Researcher: The target is a bacterial ATPase, possibly just one domain of it: MASSIAVASGKGGVGKTNIAVNLSLTLSRMGKKVTLLDADFGMANAHILLGVNPQNYISDAISGSVPLADTVCPGPLGMNFLSGGSGLLDMLNLDKKTRYETIRLMDNLEPKPDVLVADVPAGASDNSIAFVAAADRVVVVLVGEPTSFLDAYSLIKAANLEAGVQNFSIVVNMVTGKGQAQAHFAKFQNIVYRFLDVKLELAGYLPLSNRIRKSIVERRPISLGDKNLPENLALQSLSKAVMDATPNQSNGIRYFSKTPNMVGA

The starting minibinder is: SKREEAKETLEVWIEVFKYAAEEDEAYQELLDLIKEFYELVVNNPDITDEQIERRFERLYALFYRFEEEQSQ

Predicted structure:
């Protein structure tokens, strides 16, 4: 049965898309059949980081312009990539029905992936929460800046109160090492637990790294490089932790549902 | 209500910026501004939704400018 992971953040600029890309490639290197969905219909960036050029979008399949199979873009290490939309017009047309259709269309992927990774738009909008709630596992990316904590809190609160999401895997980005990640996580957890009844786990971290910065500029993800680099050891560790996390039983429409008549309308 | 939601939000913000100010006293001024806004919300039952929104917008802008300057 296919698993699903939502990769989310409270604000932009925390490296969420890069983590989604490298999580996907790391899982593929571990032998999983992975599809990465770029769920940001208006500001798609994952293809840039992957160095691929999708020809068709999920919005084209929803409109009937192309079959779903034509939206599948091959990526490195045998992974597949899907882009939700091509720009602002598709974002403006993204309503509750279109979100539902996007989530349900993933059930029709052939061949069916082992893992769907969804790169969710930053923030706590209805669109972000819908894609977060559809997944078995939720990764929240944050950095050690106060506004990252504020906005991650808002995302977790919205996902919990609006959709019943209970379990969150935290990834702390742009740290000096494991110790700083643990320190940031402990502070964030203490704040969240004061106000919300949810469960947070530290899944891992990525370091502040010139190799990662260079990989972004060169459009060649760090996970394609030497598996023994510190960044790739961290990615291996966090990928395993995310896959081992307790799955959510959230409300509404979900990826890979057997009984689709549970649509939240 | 917007006022009650603001109180709850500002309580979270106070906790976040307490940690920030413990590590770097440059954040103390931001924490003081958050506390001032909290007191205004608590002590002014006639505060309007528009006044609340404008003050949040101003605080967010200050936070982002401050964080950007710190990363330089």
């Amino acid at each position: 049965m296919a698993s699903s992971i939502a990769v989310a953040s409270g604000k932009g600029g925390v490296g969420k898309t890069n983590i989604a890309v490298n999580l996907s490639l790391t899982l593929s290197r571990m032998g999983k059949k992975v599809t990465l969905l770029d769920a940001d219909f208006g500001m798609a960036n994952a293809h840039i980081l992957l160095g691929v050029n999708p020809q068709n979008y999920i919005s084209d399949a929803i409109s009937g312009s192309v079959p779903l199979a034509d939206t599948v873009c091959p990526g490195p290490l045998g992974m597949n990539f899907l882009s939700g939309g091509s720009g602002l017009l598709d974002m403006l047309n993204l309503d509750k029905k279109t979100r539902y259709e996007t989530i349900r269309l993933m059930d029709n992927l052939e061949p069916k992936p082992d893992v769907l990774v969804a790169d969710v738009p930053a923030g706590a909008s209805d669109n972000s929460i819908a894609f977060v709630a559809a997944a078995d596992r939720v990764v929240v990316v944050l950095v050690g800046e106060p506004t990252s904590f504020l906005d991650a809190y808002s995302l977790i609160k919205a996902a919990n109160l609006e959709a019943g999401v209970q379990n969150f895997s935290i990834v702390v980005n742009m740290v000096t090492g494991k110790g700083q990640a643990q320190a940031h996580f402990a502070k964030f957890q203490n704040i969240v637990y004061r106000f919300l009844d949810v469960k947070l786990e530290l899944a891992g971290y990525l370091p502040l790294s010139n190799r990662i910065r260079k990989s972004i500029v060169e459009r060649r993800p760090i996970s394609l490089g030497d598996k023994n680099l510190p960044e790739n050891l961290a990615l291996q560790s966090l990928s395993k932790a995310v896959m081992d996390a307790t799955p959510n039983q959230s409300n509404g429409i979900r990826y890979f549902s057997k009984t689709p008549n549970m649509v939240g309308a | 209500s917007k006022r009650e939601e603001a109180k709850e939000t500002l309580e979270v913000w106070i906790e976040v910026f307490k940690y920030a100010a413990e590590e770097d006293e440059a954040y103390q001024e931001l924490l003081d501004l958050i506390k001032e806004f909290y007191e205004l919300v608590v002590n002014n039952p006639d505060i309007t939704d528009e006044q609340i929104e404008r003050r949040f917008e101003r605080l967010y802008a200050l936070f982002y400018r401050f964080e950007e300057e710190q990363s330089q």

All structures and effects on binding here come from computation rather than measurement.

The first trial is E15F+A20M, both in the binder's first helix. E15 lies against the target's I191, R194 and F195, forming a salt bridge with R194, while A20 only grazes the target's P146. What happens?

Modeller: The pair is predicted to be very harmful. F15 keeps the same neighbours without the salt bridge, and M20 reaches the target's P146 and F149. The binder's V16 loses F149 and its F17 loses L150, so the added bulk may disturb the helix's fit. The starting design remains the running best.

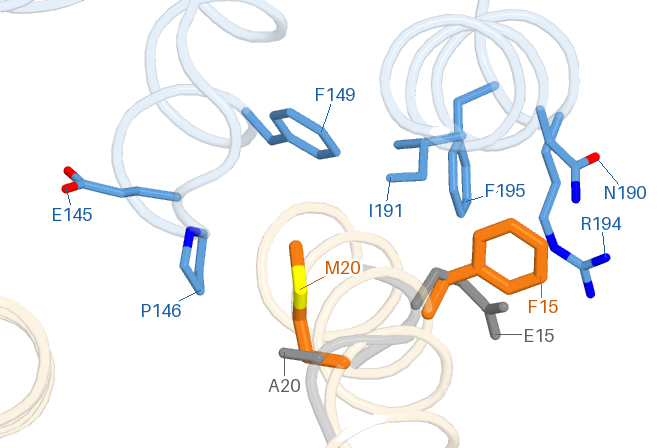
E15F+A20M near the target's P146, F149, I191, R194 and F195, with old side chains gray, new ones orange and target residues blue. Each close-up shows one of several predicted models, with close polar atoms joined by dashes; some don't hold up in repeat predictions, and the text doesn't count them.

Researcher: And E11D+E67L? The binder's E11 touches the target's F195. E67, in the third helix, pairs with the target's K11, sits near E145, and hydrogen-bonds to T147, including its backbone.

Modeller: This is predicted to be harmful. D11 still touches F195, but L67 retains only a contact with T147, and the binder's Y60 loses its hydrogen bond to the target's D151. Leucine's side chain cannot hydrogen-bond, which is the likelier cause.

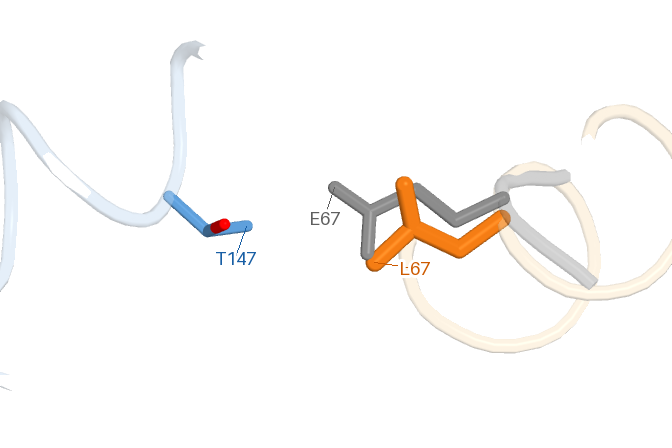
E67L beside the target's T147, with the old binder laid onto the new pose.

Researcher: What about E23L+S71R? E23 forms a salt bridge with the target's K187, and S71, at the end of the third helix, has no lasting contact.

Modeller: Together they are predicted to be helpful, and this becomes the running best. L23 merely brushes the target's H184, while R71 forms a salt bridge with E145 despite the target's positive K11 nearby. The binder's Y19 also shifts from I191 to F149 and H184, hydrogen-bonding to the histidine. Either a partner for E145 or that repositioning could explain the gain.

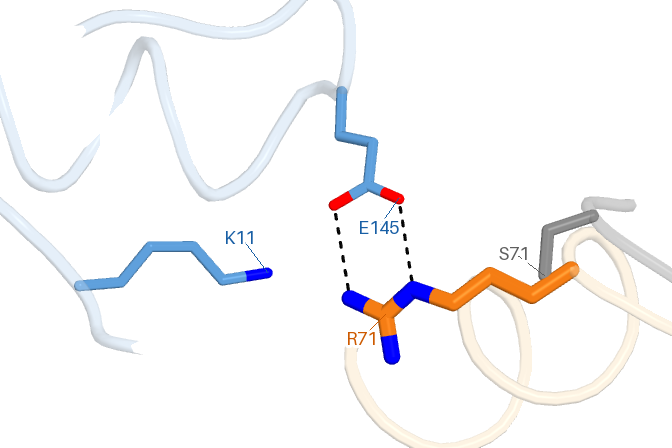
S71R with the target's K11 and E145.

Researcher: Next is E11Q+W13R. In the first helix, E11 rests on the target's F195 and W13 on its L150.

Modeller: The prediction is that this is harmful. Both new residues keep those partners, but the binder's third helix loosens: Y60 loses its hydrogen bond to D151, F63 leaves L150, and E67 loses its salt bridge with the target's K11. Arginine may be a poor substitute for a broad ring beside a hydrophobic leucine.

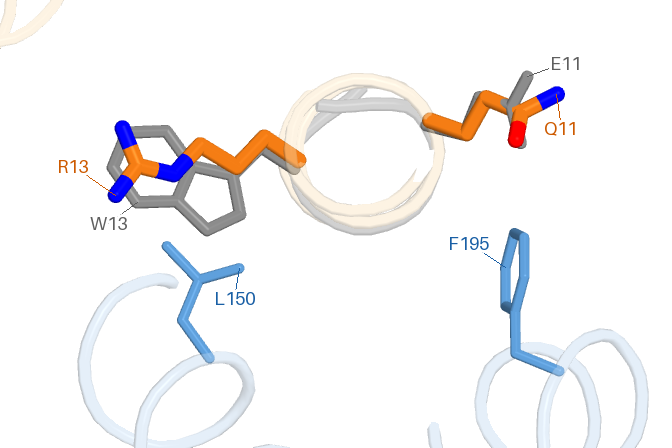
E11Q+W13R with the target's L150 and F195.

Researcher: How does F17Y+Y19Q fare? F17 lies on the target's P146 and L150. Y19 touches its F149, H184 and K187, with a hydrogen bond to H184.

Modeller: It is predicted to be harmless, with no clear gain, so the running best stays. Y17 covers the same residues as phenylalanine. Q19 contacts K187 and I191 and hydrogen-bonds to the K187 backbone, perhaps making up for what the ring provided.

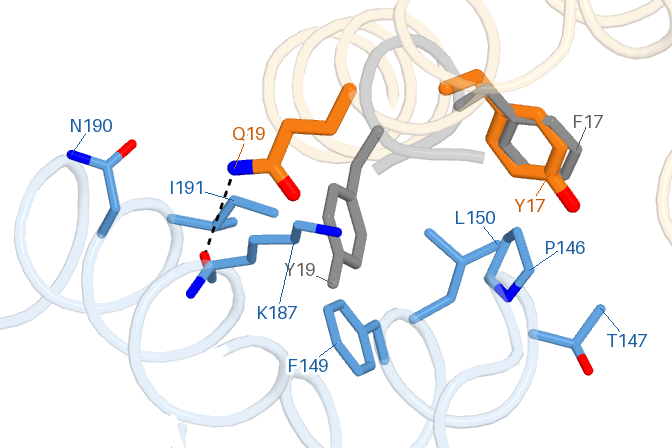
F17Y+Y19Q with the target's P146, F149, L150, K187 and I191.

Researcher: Then E15Y+V16F. E15 contacts the target's I191 and pairs with R194, while V16 sits among its P146, F149 and L150.

Modeller: These substitutions are predicted to be harmful. Y15 swaps the salt bridge for a hydrogen bond to R194 and adds F195. F16 leaves P146 and extends to the target's Y153, F188 and I191. The wider contacts don't explain the decline, though the rings may be too bulky for a close fit.

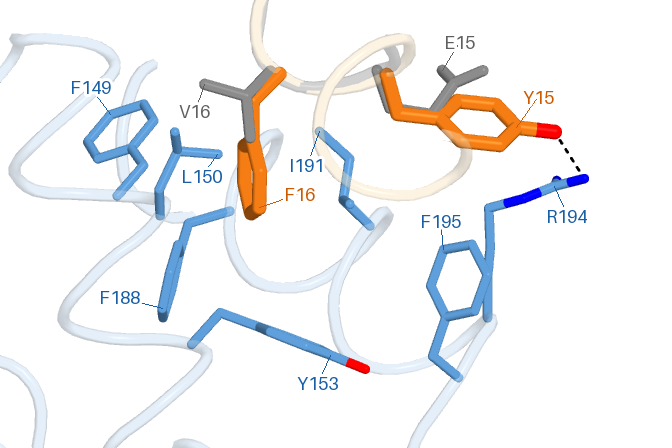
E15Y+V16F with the target's F149, L150, Y153, F188, I191, R194 and F195.

Researcher: What of E8F+V12W, earlier in that helix? E8 forms a salt bridge with the target's K157 and touches F195, and V12 nestles against Y153 and F195.

Modeller: That combination is predicted to be strongly harmful. F8 keeps F195 but cannot pair with the lysine. W12 keeps valine's partners and adds the target's L150. The missing charge pair, crowding by tryptophan, or both could be responsible.

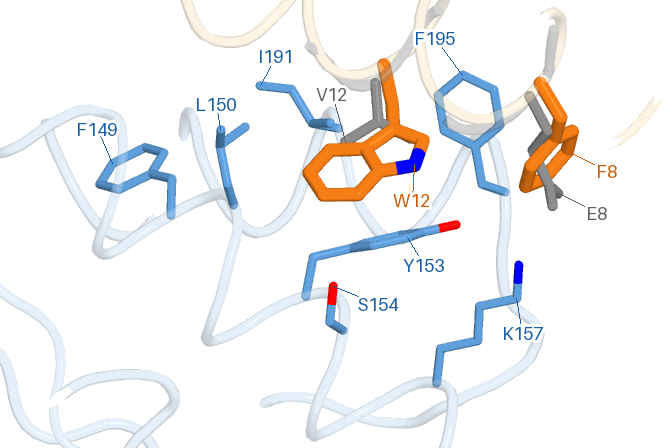
E8F+V12W with the target's L150, Y153, K157 and F195.

Researcher: Now F17M+E67K. F17 covers the target's P146 and L150. E67 hydrogen-bonds to T147 and pairs with the target's K11, close to the negative E145.

Modeller: Here the predicted effect is very harmful. M17 holds only P146. K67 loses the hydrogen bonds and puts a positive charge near the target's K11, while the binder's R71 and Y60 lose their polar links to E145 and D151. Both leucine and lysine at 67 give up the hydrogen bonds to T147, suggesting that these matter, although methionine may contribute here.

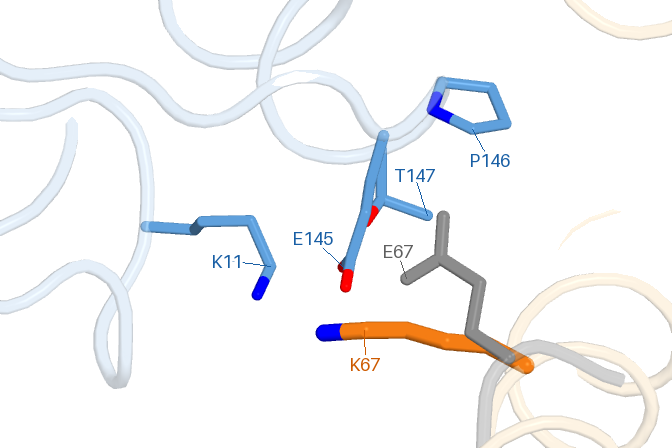
E67K with the target's K11, E145, P146 and T147.

Researcher: And F17Y+Y64E? F17 again starts on the target's P146 and L150. Y64, in the third helix, has no stable contact in the running best.

Modeller: This pair is predicted to be helpful and becomes the running best. Y17 keeps both partners, and E64 just grazes the target's K11. The binder's Y60 gains contacts with T147 and L150, although E67 loses its salt bridge with K11. Closer packing by Y60 may be the benefit. F17Y brought no gain alongside Y19Q, but that doesn't establish Y64E as the cause.

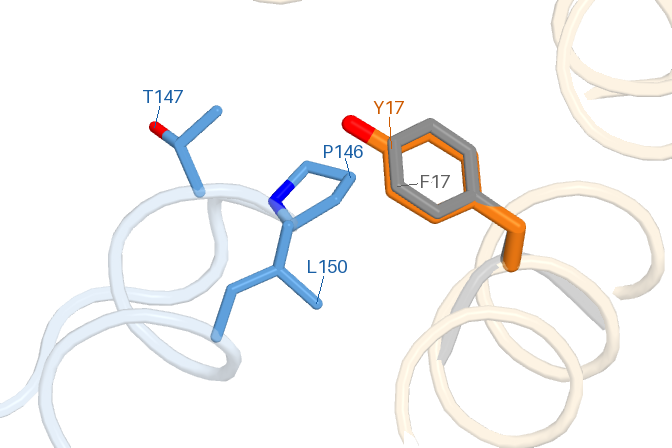
F17Y with the target's P146, T147 and L150.

Researcher: What does Y19S+Y60R do? Y19 touches the target's F149, H184 and K187 and hydrogen-bonds to H184. Y60 lies against T147, L150 and D151 and hydrogen-bonds to D151.

Modeller: It is predicted to be neutral, so neither substitution is kept. S19 hardly reaches K187 and I191. R60 keeps T147 and forms a salt bridge with D151, though near the target's positive K11. Position 19 seems tolerant, and arginine may stand in for tyrosine at 60 because it still engages the aspartate.

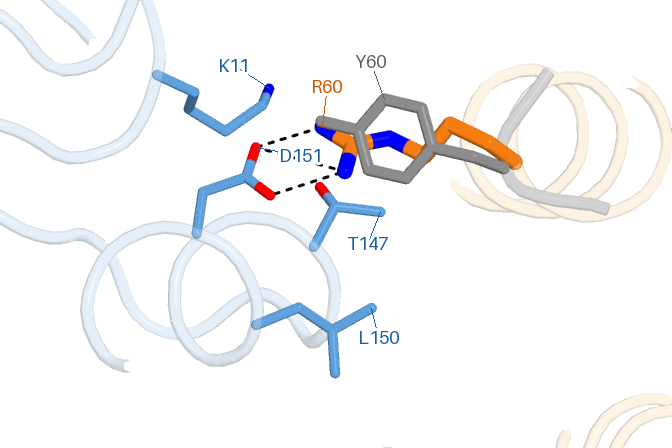
Y19S+Y60R, shown at position 60 with the target's K11, T147, L150 and D151.

Researcher: Next comes V12D+R71K. V12 sits against the target's Y153 and F195, and R71 pairs with its E145, near K11.

Modeller: The change is predicted to be severely harmful. No reliable bound arrangement emerges, so there are no new contacts to describe. Lysine preserves the charge at 71, making aspartate the stronger suspect: burying a charge against aromatic rings is usually costly.

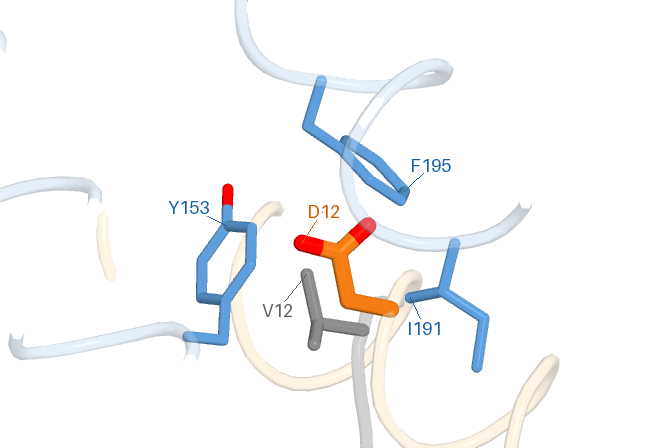
V12D with the target's Y153, I191 and F195, the variant laid onto the earlier design's pose.

Researcher: How about E11Q+F63L? The binder's E11 touches the target's F195, and F63, in the third helix, rests on T147 and L150.

Modeller: Both together are predicted to be harmless, leaving the running best in place. Q11 keeps F195, while L63 makes only faint contact with T147 and L150. The binder's E64 gains a salt bridge with the target's K11, possibly compensating. Tolerance of E11Q here also points toward W13R as the problem in their shared trial.

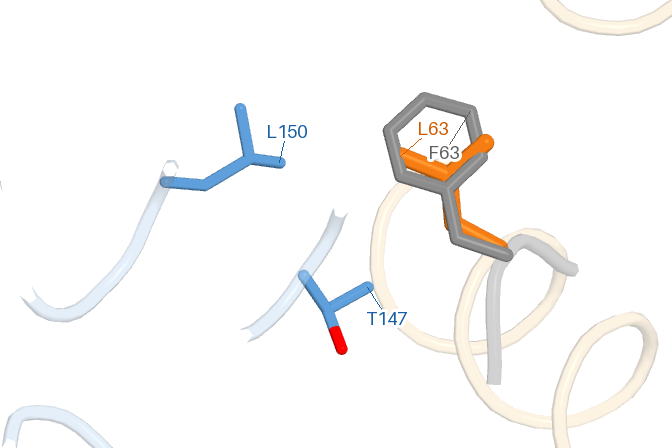
F63L with the target's T147 and L150.

Researcher: And R3K+R71N? R3, at the start of the first helix, makes no persistent contact. R71 has its salt bridge with the target's E145.

Modeller: This is predicted to be neutral and isn't carried forward. K3 also stays clear of the target, and N71 hydrogen-bonds to E145. An uncharged hydrogen-bond donor apparently suffices there, and it avoids repelling the target's K11.

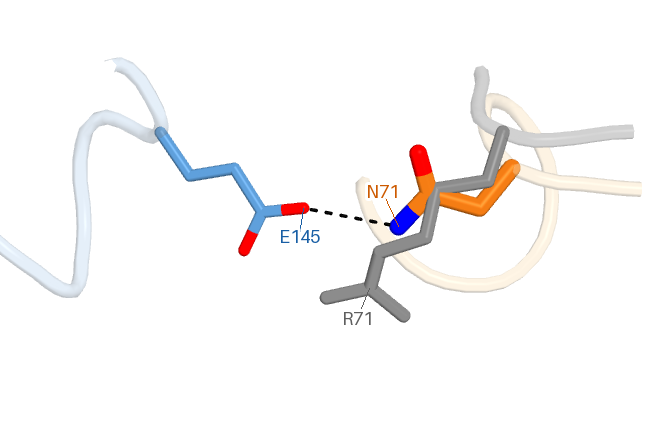
R71N with the target's E145.

Researcher: Then Y17N+R71D, where Y17 covers the target's P146 and L150 and R71 pairs with its E145?

Modeller: That is predicted to be highly harmful. N17 has no lasting contact, D71 places a negative charge beside E145, and the binder's Y60 slips off L150. Uncovering the hydrophobic patch and introducing repulsion are both plausible causes, and this trial cannot separate them.

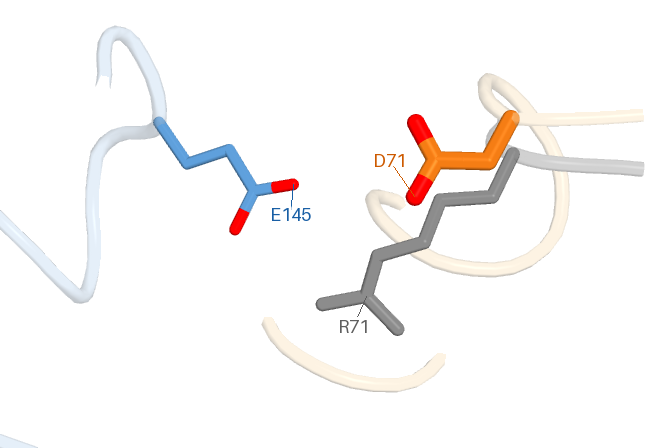
R71D with the target's E145.

Researcher: What happens with F63E+E64A? F63 lies on the target's T147 and L150, while E64 lightly touches its K11.

Modeller: A harmful effect is predicted. E63 keeps only T147, and A64 makes no regular contact. The binder's Y17 and Y60 both lose L150, and Y60 also leaves T147. Since leucine was tolerated at 63, a charge in this hydrophobic cluster is a likely cause, although losing E64 may matter too.

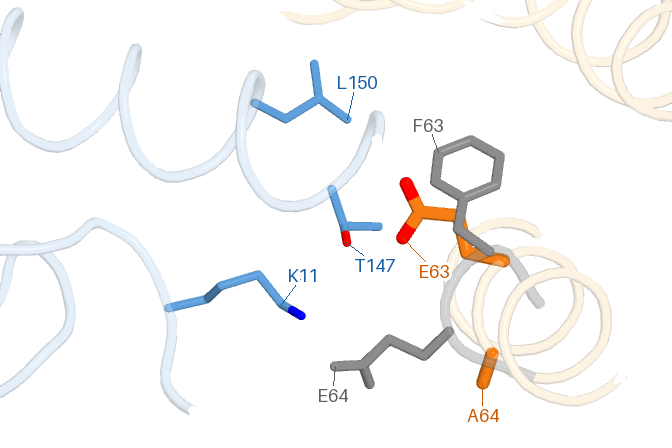
F63E+E64A with the target's K11, T147 and L150.

Researcher: Now E11D+E15R. The binder's E11 contacts the target's F195, and E15 touches I191 and forms a salt bridge with R194.

Modeller: The pair is predicted to be harmless, and the running best is unchanged. D11 keeps F195. R15 lies along I191, R194 and F195 despite the like charge on R194, while the binder's Y60 and F63 lose some packing. The salt bridge therefore looks dispensable. Position 15 may simply suit a long, flexible side chain, since both trials with a ring there fared worse, albeit with other substitutions.

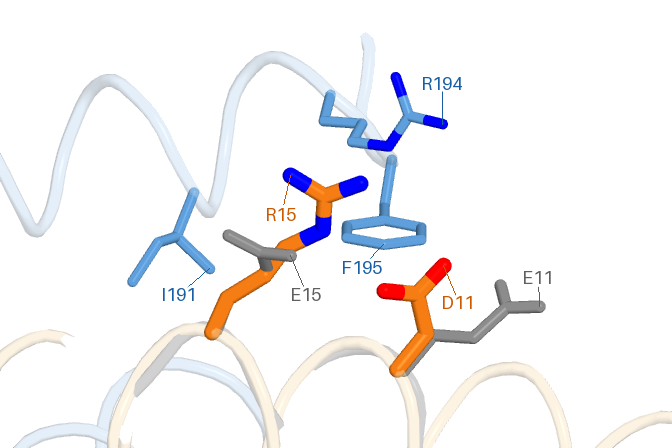
E11D+E15R with the target's I191, R194 and F195.

Researcher: And V16P+Y60M? V16 sits among the target's P146, F149 and L150. Y60 contacts T147, L150 and D151, hydrogen-bonding to the aspartate.

Modeller: This is predicted to be very harmful. P16 keeps valine's partners and adds I191, but M60 has no stable contact. The binder's E8, Y17 and F63 lose K157, L150 and T147, respectively. Proline probably distorts the first helix, and methionine offers D151 no good polar partner.

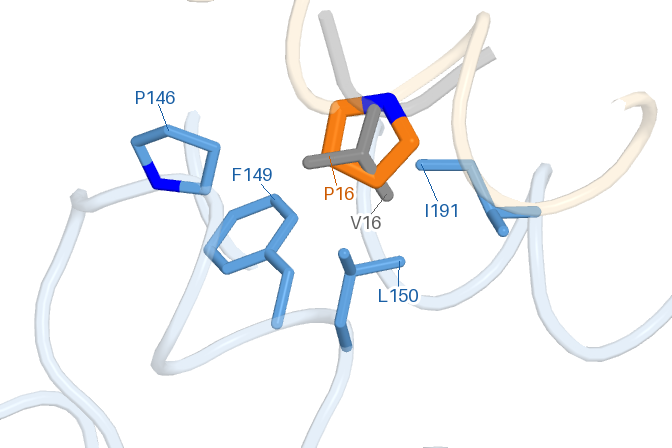
V16P with the target's P146, F149, L150 and I191.

Researcher: Which design is best overall?

Modeller: The one carrying E23L+S71R and F17Y+Y64E. It is predicted to be far better than the start, with a confidently modelled interface.

Its sequence is: SKREEAKETLEVWIEVYKYAAELDEAYQELLDLIKEFYELVVNNPDITDEQIERRFERLYALFERFEEEQRQ

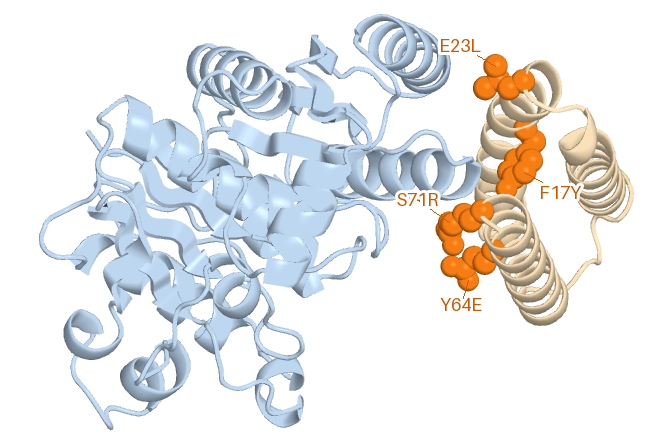
The whole final complex, with the target pale blue, the binder pale orange and side chains that differ from the start as orange spheres.

Researcher: So what does this target want from a binder?

Modeller: The predictions favor close hydrophobic cover of the target's P146, F149, L150, Y153 and F195. On the binder's first helix, that means compact valines at 12 and 16, alanine at 20, and aromatic rings at 13 and 17. Position 63, on the third helix, suits phenylalanine or leucine.

Around that patch, they favor polar partners: binder E67 for the target's T147, tyrosine or arginine at 60 for D151, arginine or asparagine at 71 for E145, and probably E8 for K157. The best design also has leucine at 23 and glutamate at 64, while binder positions 11 and 19 appear tolerant.

They disfavor added bulk along the first helix's contact face, proline within that helix, charges at 12, 13 or 63, loss of the hydrogen bonds at 67, and probably an acid at 71. Because every substitution came in a pair, these individual preferences remain inferences.